# Side-chain swaps in a minibinder against a DNA-binding protein

The target, a DNA-binding protein or one domain of it: MHRMTKGLPATGDQRRSQLLRGVLDLCLLSLIEERPRYGYEFTEALTRSGLELVSDGSIYPLLARMERTGLISSYRAPSASGGPPRKYYRLTEAGHTELTGGRAVWHAFTGHVDHLLTDTGPRPAEDGTP

The starting minibinder, 67 residues long: PPPPPYSPEELREDVEAIESQMRYLEELIDRLKRVPDSGSEEARAIKKEIRETIAEIKNDLYAYLAQ

Structure prediction before any mutation:
Amino acid sequence: MHRMTKGLPATGDQRRSQLLRGVLDLCLLSLIEERPRYGYEFTEALTRSGLELVSDGSIYPLLARMERTGLISSYRAPSASGGPPRKYYRLTEAGHTELTGGRAVWHAFTGHVDHLLTDTGPRPAEDGTP
Amino acid sequence: PPPPPYSPEELREDVEAIESQMRYLEELIDRLKRVPDSGSEEARAIKKEIRETIAEIKNDLYAYLAQ
């Protein structure tokens, strides 16, 4: 009958997941730019940054898509532990360009959101100035 | 040039990596079972390696299955 929720609420979780999906690409590109990383290191870095994913399965399809579209490339390198080689990523030239543009958009976006959330309240000018 | 999605060579490499990681995961699990103290530094190191190996398997699997 109603379609507001499908059981006990995951509404905040769904909103965060939608928001994070667009930002997650940018976060992964930024982490790769800092240094080459492999799968587990992405999960570790996101958690340390407070961006722990509810479903971490989404990073692997994103890495695959970014590689298919030419933003990153992968290579295998020896593991220090003596196990099988790890799959590392590095940015391509297109990846660097995408990250640069994405940072600019993000800075502008967050500035506008911050203005709306913090600076659009009543102005002090109404409290005593002409 | 961008790598083609699911080339025969890329598919073969992904399958071989998954198989190798699965064998390594079995070895790690067997080693962990032989550690008497599950809170020890040795046990923690093995558990970390297990998590990393699982993450690699997932990554290769998603690359293989990605659409």

The target's site combines helical residues, including Y40 and Y60, with strands bearing Y89 and the positively charged R76, R86 and K87. A neighboring target loop presents S81, G83 and P84. The binder's first helix lies beside this loop, while its second runs across the tyrosines and basic side chains. All structures and effects on binding described here are computed, not measured.

Every swap is in the binder, and each mutant is built from and compared with the running best, initially the starting design.

## The tyrosine face and its surroundings

What happens with A55V, which enlarges a second-helix alanine resting against target Y40?

The mutant ranks lower and cannot be placed reliably on the target. Valine branches close to the backbone, so it may crowd the tyrosine ring, and it also favors helices less than alanine does.

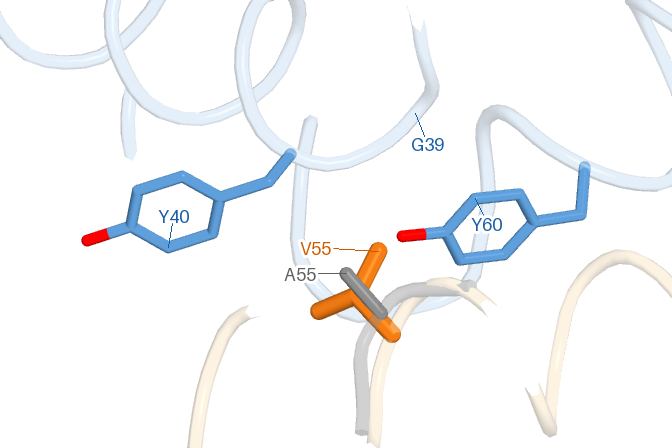
A55V beside target G39, Y40 and Y60, with the old side chain gray, the new one orange and target residues blue. Throughout, dashed lines are the polar contacts of just the one model drawn; some don't hold up in repeat predictions, and the text doesn't count them.

How does Q21I+E52R+Y62F fare? Binder Q21 touches target P84, and binder Y62 meets target Y60 and P61. Binder E52 lies against target Y38 and Y40, hydrogen-bonds to the former and pairs with target R86.

The combination is predicted to destabilize the complex, and its contacts are uncertain. Arginine replaces a salt bridge with possible repulsion, although that effect cannot be separated from the other swaps.

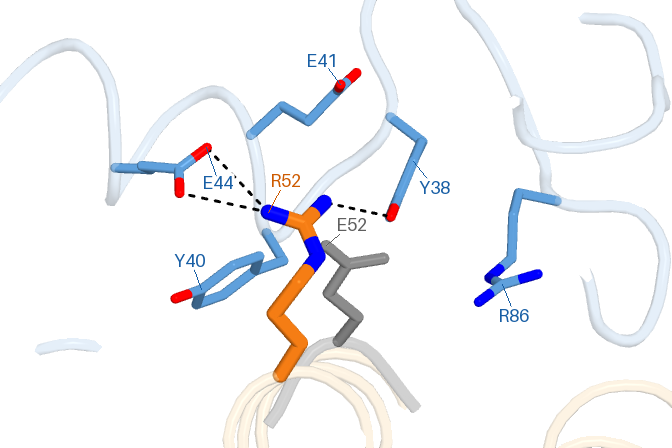
E52R among target Y38, Y40, E44 and R86.

What about A55Q, which trades the methyl group against target Y40 for a flexible polar chain?

It ranks lower, with no dependable binding geometry. Glutamine suits helices well, so limited room is a likelier shared explanation for this result and the valine one.

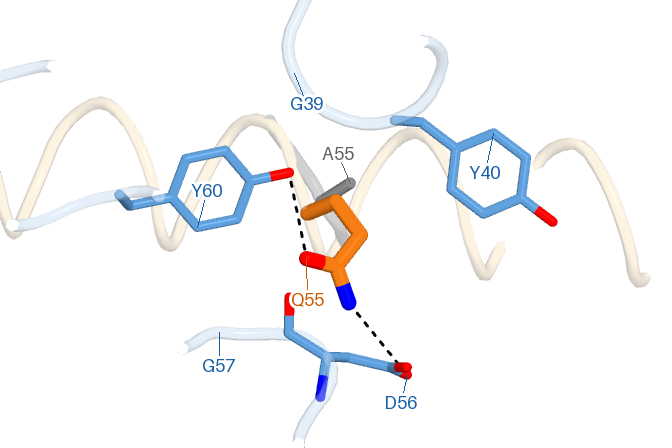
A55Q near target G39, Y40 and Y60.

Where does A55E+E56A+N59D rank? Binder A55 meets target Y40, while binder E56 leans on target R86 and hydrogen-bonds to the backbone of target G39 and K87. Binder N59 touches target Y60 and hydrogen-bonds to target Y89.

It ranks lower, and its placement is unresolved. The swaps remove an acid with established partners and introduce acids where they may be shielded from water without a countercharge.

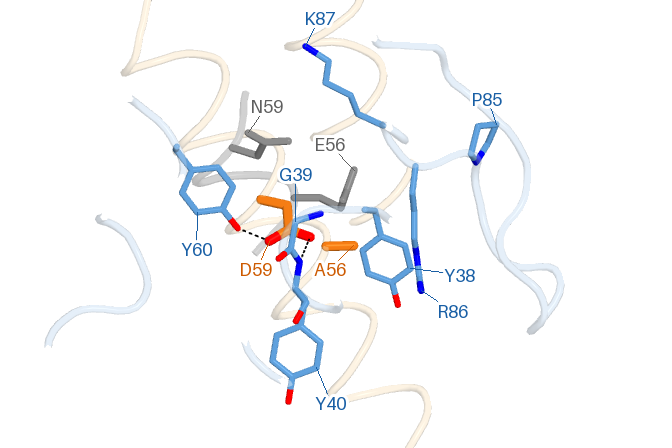
N59D and E56A with target G39, Y60, R86 and K87.

## The proline loop and neighboring arginines

What does Q21K do, putting a positive charge where the first helix's glutamine touches target P84?

It is predicted to destabilize the complex greatly. No trustworthy arrangement emerges, but repulsion from nearby target R76 is a plausible cause.

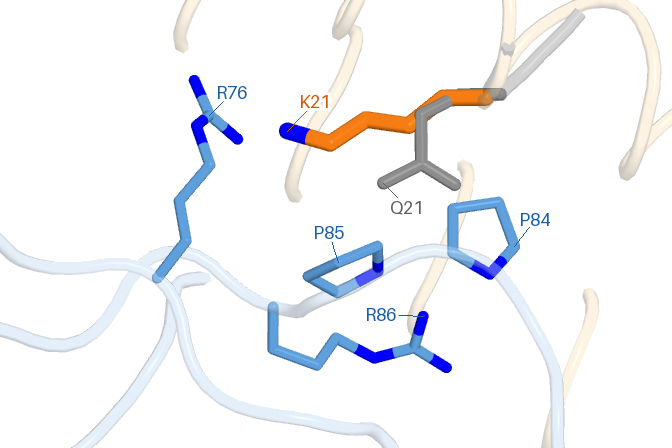
Q21K laid onto the earlier design's pose, near target R76, P84 and R86.

How does E49Y+E56Y+Y62V compare? Binder E49 hydrogen-bonds to target S81 and pairs with target R86. Binder E56 reaches the backbone of target G39 and K87, and binder Y62 covers target Y60 and P61.

This mutant ranks far lower, and its new contacts are unknown. Replacing two acids with bulky rings probably spoils the match to a basic surface, while valine may cover less of the target's helix.

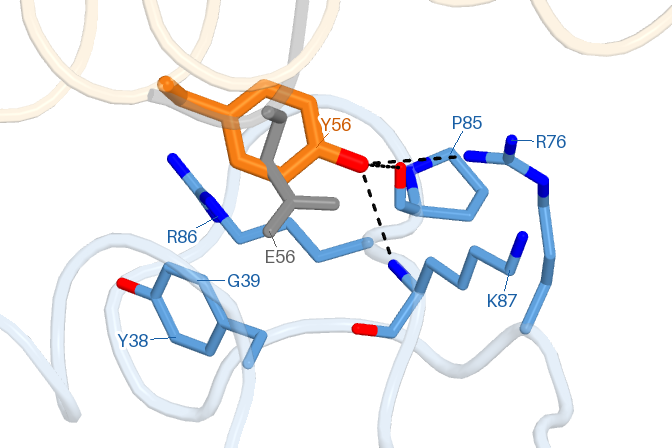
E56Y beside target G39, R76, R86 and K87.

What follows from Y24N, which replaces the first-helix ring lying over target G83 and P84?

A large destabilization is predicted, leaving the binder's position in doubt. Glycine and proline offer a good surface for an aromatic ring, and a short polar asparagine probably cannot cover it.

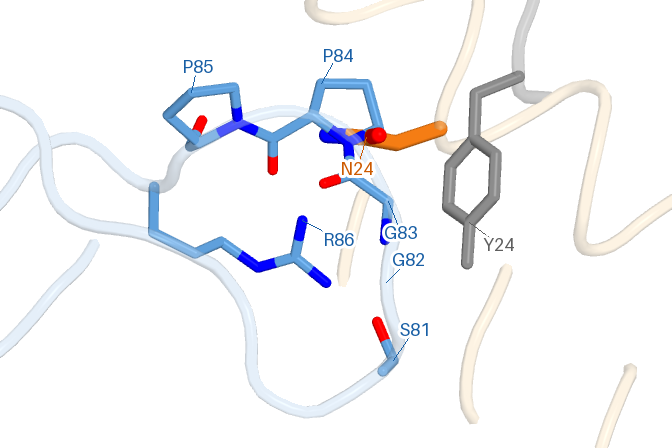
Y24N laid onto the earlier design's pose, by target S81, G83 and P84.

And Y24Q+E52W+E56D? These swaps alter the ring over target G83 and P84, the acid linking target Y38 and R86, and the acid reaching the backbone of target G39 and K87.

The mutant ranks far lower, without a reliable model of its interface. Losing the ring at binder position 24 could be enough, judging by Y24N, but the individual effects are not isolated.

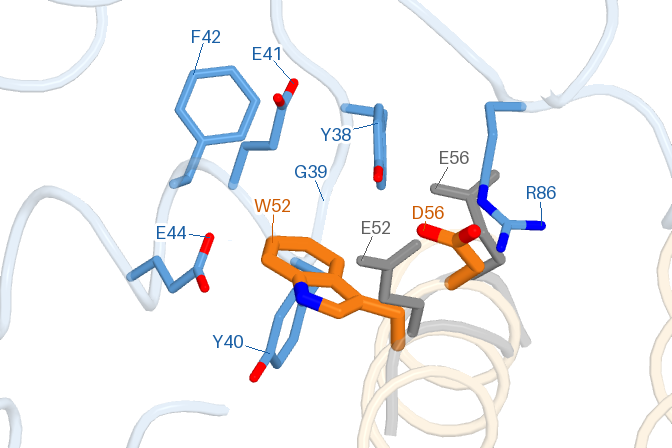
E52W and E56D laid onto the earlier design's pose, with target Y38, Y40 and R86.

## Along the binder's second helix

What is the effect of K48T+A55V+Y62M? Binder K48 only grazes target Y40 and E44, binder A55 sits against target Y40, and binder Y62 contacts target Y60 and P61.

The set is predicted to destabilize the complex sharply, and no clear fit is found. A55V is unfavorable alone; the further loss may reflect a second branched residue in the helix or the missing ring.

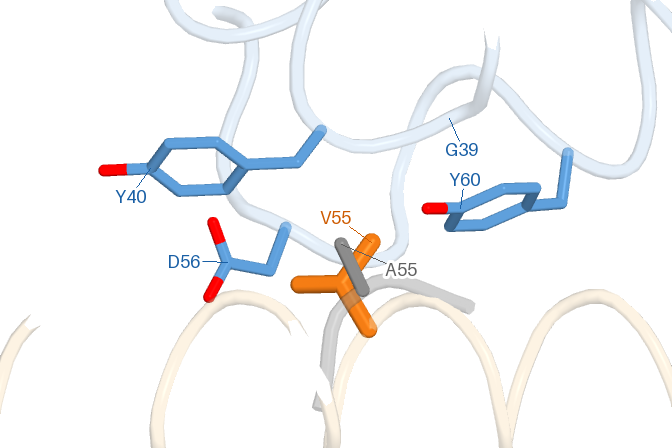
A55V with target G39, Y40 and Y60.

How does D14F+E52D+A66V turn out? Binder D14, on the first helix, forms a salt bridge with target R76. Binder E52 engages target Y38, Y40 and R86, while binder A66 skims target A64 and R68.

It ranks far lower, with its docking uncertain. Phenylalanine cannot form a salt bridge, and the shorter acid may miss its partners, but neither can be singled out.

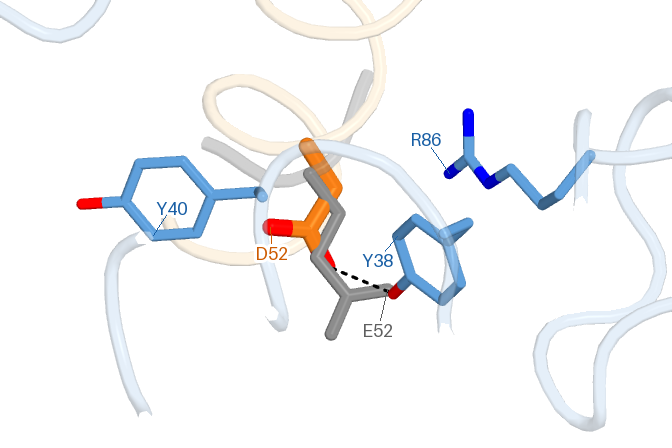
E52D beside target Y38, Y40 and R86.

What comes of E49M+A55V+D60N? It changes the acid that meets target S81 and R86, the alanine against target Y40, and an aspartate paired with target R76.

The prediction is a much less stable complex with no settled geometry. Neutralizing two partners of the target's arginines likely adds to the cost of A55V. The starting design remains the running best.

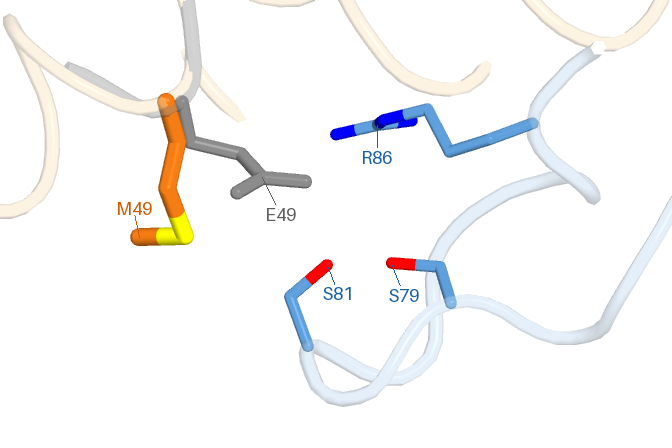
E49M laid onto the earlier design's pose, near target S79, S81 and R86.

What happens with N59V, where the binder's asparagine touches target Y60 and hydrogen-bonds to target Y89?

This swap is predicted to stabilize the complex greatly, and the mutant becomes the running best. Valine gives up the hydrogen bond and nestles against target Y60 and K87. Elsewhere, binder Y24 gains a hydrogen bond to target S81, binder P3 meets target R68, and binder A55 reaches target Y60. A tyrosine ring and the hydrocarbon stem of a lysine probably suit a nonpolar group better than an amide that must shed water.

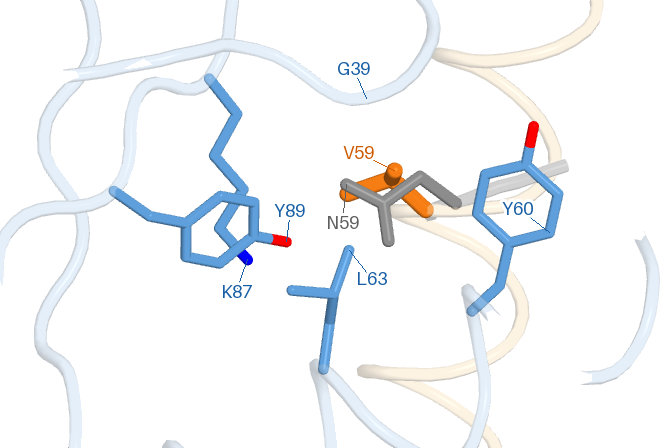
N59V among target Y60, L63, K87 and Y89.

## Around target R86 and Y40

Does E56D change the ranking? In the running best, this glutamate lies along target R86 and hydrogen-bonds to the backbone of target K87.

The ranking is essentially unchanged, so the swap is not kept. Aspartate trades the backbone bond for a salt bridge with target R86. Binder V59 gains contact with target Y89, and binder D60 pairs with target K87. However, binder Y24 loses its bond to target S81, and binder K58 its salt bridge to the target's own D56. Gains and losses seem to cancel.

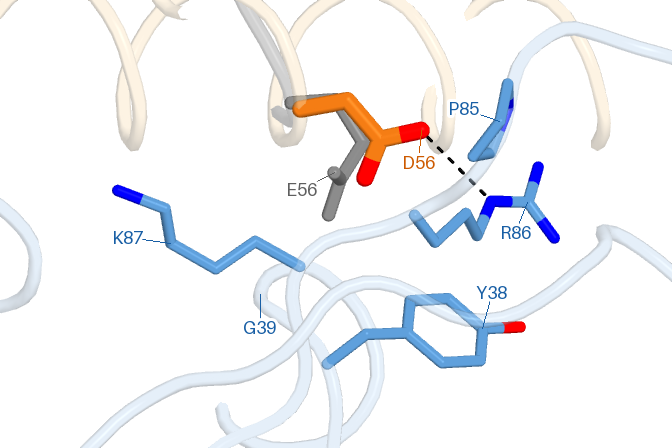
E56D near target G39, R86 and K87.

How does E52K+E56D+A63S perform? Binder E52 contacts target Y38, Y40 and R86 but sits near the like-charged target E44. Binder E56 meets target R86 and K87, and binder A63 brushes target A64 and K87.

The mutant ranks higher, and all three swaps are carried forward. Binder K52 lies against target Y38, Y40 and R86, despite sharing the arginine's charge. Binder D56 pairs with that arginine, while S63 stays marginal to the interface. Binder V59 again reaches target Y89, and binder D60 target K87. Since E56D alone changes little, the gain seems to need a companion swap: perhaps lysine relieves repulsion from target E44 while aspartate takes over the salt bridge.

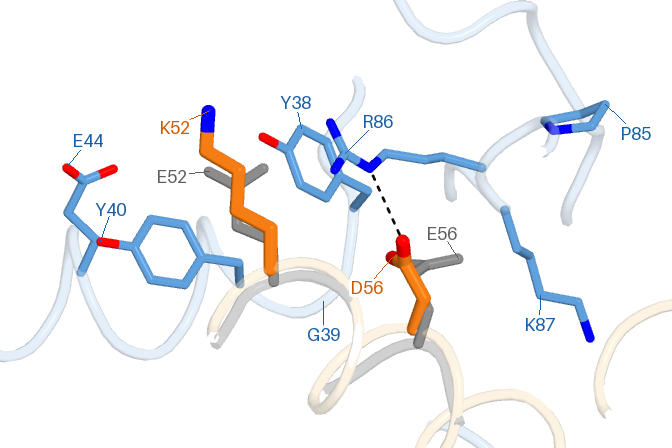
E52K and E56D with target Y38, Y40, E44 and R86.

What about Q21M+R51N+K52A? Binder Q21 touches target P84, binder R51 rests on target Y40, and binder K52 spans target Y38, Y40 and R86.

It ranks far lower. Methionine and asparagine keep their predecessors' partners, but alanine retains only target Y40, and binder V59 loses target K87. Reduced coverage probably outweighs the polar contacts gained elsewhere, though the swaps' shares are unknown.

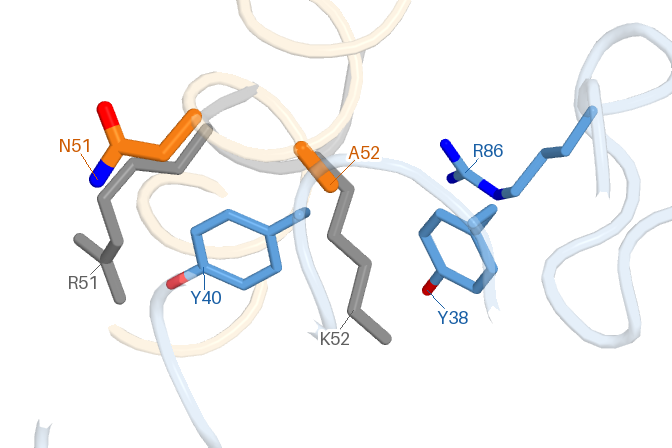
K52A and R51N beside target Y38, Y40 and R86.

## The basic strands and the rim near target Y60

Where does P3L+Q21E+K58M land? Binder P3, in the opening loop, touches target R68; binder Q21 meets target P84; and binder K58 lies on target Y60.

These swaps are predicted to stabilize the complex and join the running best. Leucine contacts target R68 and T69, glutamate keeps target P84 while adding a salt bridge to target R76, and methionine stays on target Y60. Binder D14 and S63 also gain polar contacts with target K87. A benefit from the new acid would fit the opposite result for Q21K, although either nonpolar swap may contribute.

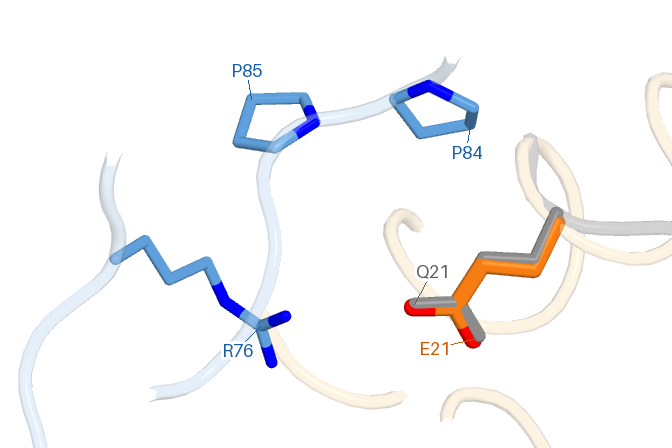
Q21E with target R76, P84 and P85.

What does D14I+Y62A+S63D do? Binder D14 pairs with target R76 and K87, binder Y62 covers target Y60 and P61, and binder S63 hydrogen-bonds to target K87.

It ranks about level with the running best and is not adopted. Isoleucine makes no lasting contact, and alanine keeps only target Y60. The new aspartate pairs with target K87, which binder D60 releases, but lies near the acidic target E67. This bridge and new hydrogen bonds from the backbone of binder L3 to target R68 may offset the losses.

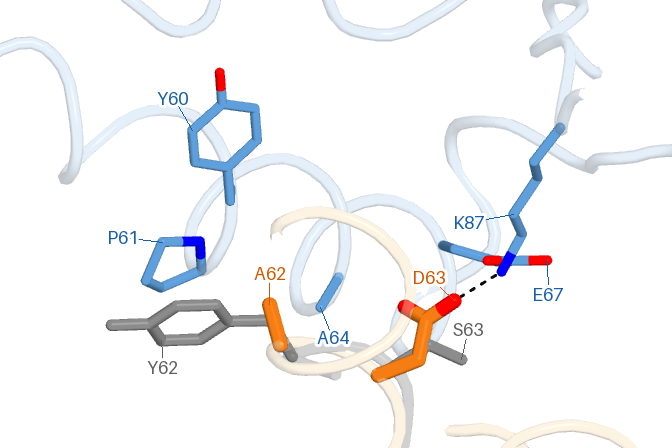
Y62A and S63D near target Y60, P61, E67 and K87.

How does Y6F+A55V+D56G fare? Binder Y6 scarcely reaches target R68, binder A55 fits against target G39 and Y40, and binder D56 pairs with target R86.

The combination is predicted to destabilize the complex. Valine keeps alanine's partners, but neither phenylalanine nor glycine holds a steady contact. Salt bridges from binder D14 to target K87 and from binder E21 to target R76 also disappear. Likely costs include the missing acid, glycine's flexibility within a helix, and the previously unfavorable valine.

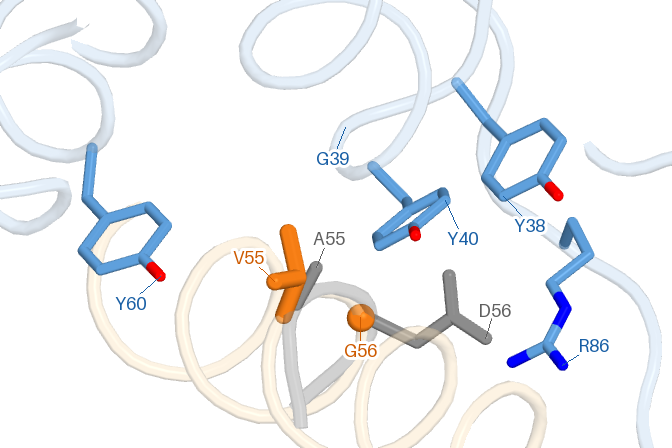
A55V and D56G beside target G39, Y40 and R86.

What results from E21L+V59A+Y62F? Binder E21 engages target R76 and P84, binder V59 sits among target Y60, K87 and Y89, and binder Y62 lies on target Y60 and P61.

The mutant ranks far lower. Leucine keeps target P84 but loses the salt bridge, and alanine reaches only target Y60. Phenylalanine preserves the ring's contacts, which suggests that the other two swaps carry most of the cost.

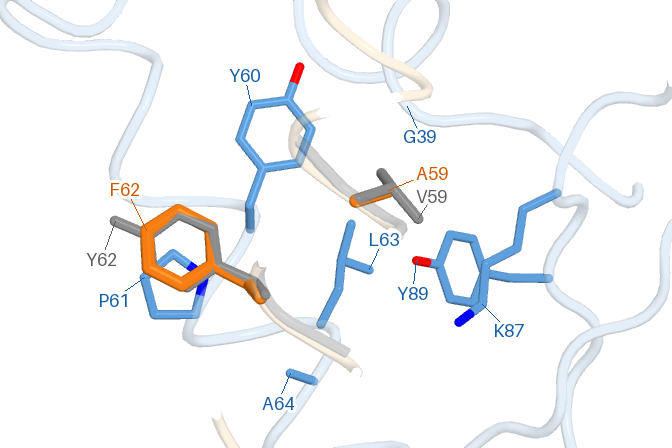
V59A and Y62F among target Y60, P61, K87 and Y89.

## The whole interface

The overall best carries P3L+Q21E+E52K+E56D+K58M+N59V+A63S. It ranks far higher than the starting design, and its interface is predicted with confidence.

Its sequence: PPLPPYSPEELREDVEAIESEMRYLEELIDRLKRVPDSGSEEARAIKKEIRKTIADIMVDLYSYLAQ

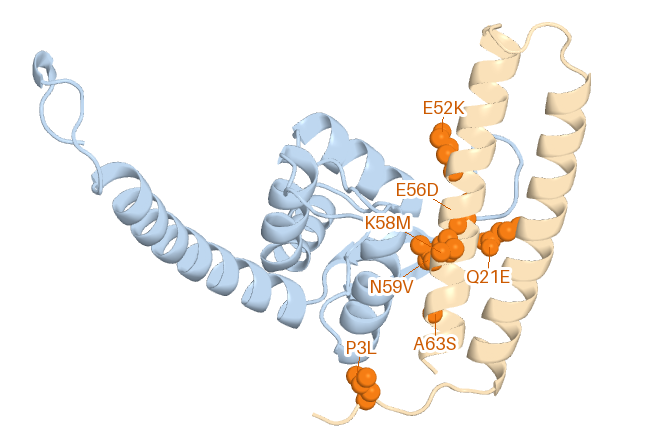
The final complex, with the target pale blue, the binder pale orange and side chains that differ from the start as orange spheres.

The predictions favor a binder with closely fitted nonpolar contacts flanked by acids. Single swaps give the clearest guidance: valine at binder position 59 against target Y60 and K87, tyrosine at 24 over the target's loop, and a small alanine at 55 beside target Y40.

Combined swaps support, less directly, acids at binder positions 21 and 60 facing target R76 and at 49 and 56 facing target R86. Binder position 52 appears to suit a long, flexible side chain, with lysine accepted alongside binder D56. Binder L3 and M58 supply nonpolar contacts at the rim, while binder D14 and Y62 can be replaced with little net change, at least together with S63D.

The predictions argue against lysine at binder position 21, extra bulk at 55 and a polar amide in place of the ring at 24. More tentatively, they also discourage trimming binder positions 52 or 59 to alanine and removing the acids that face target R86.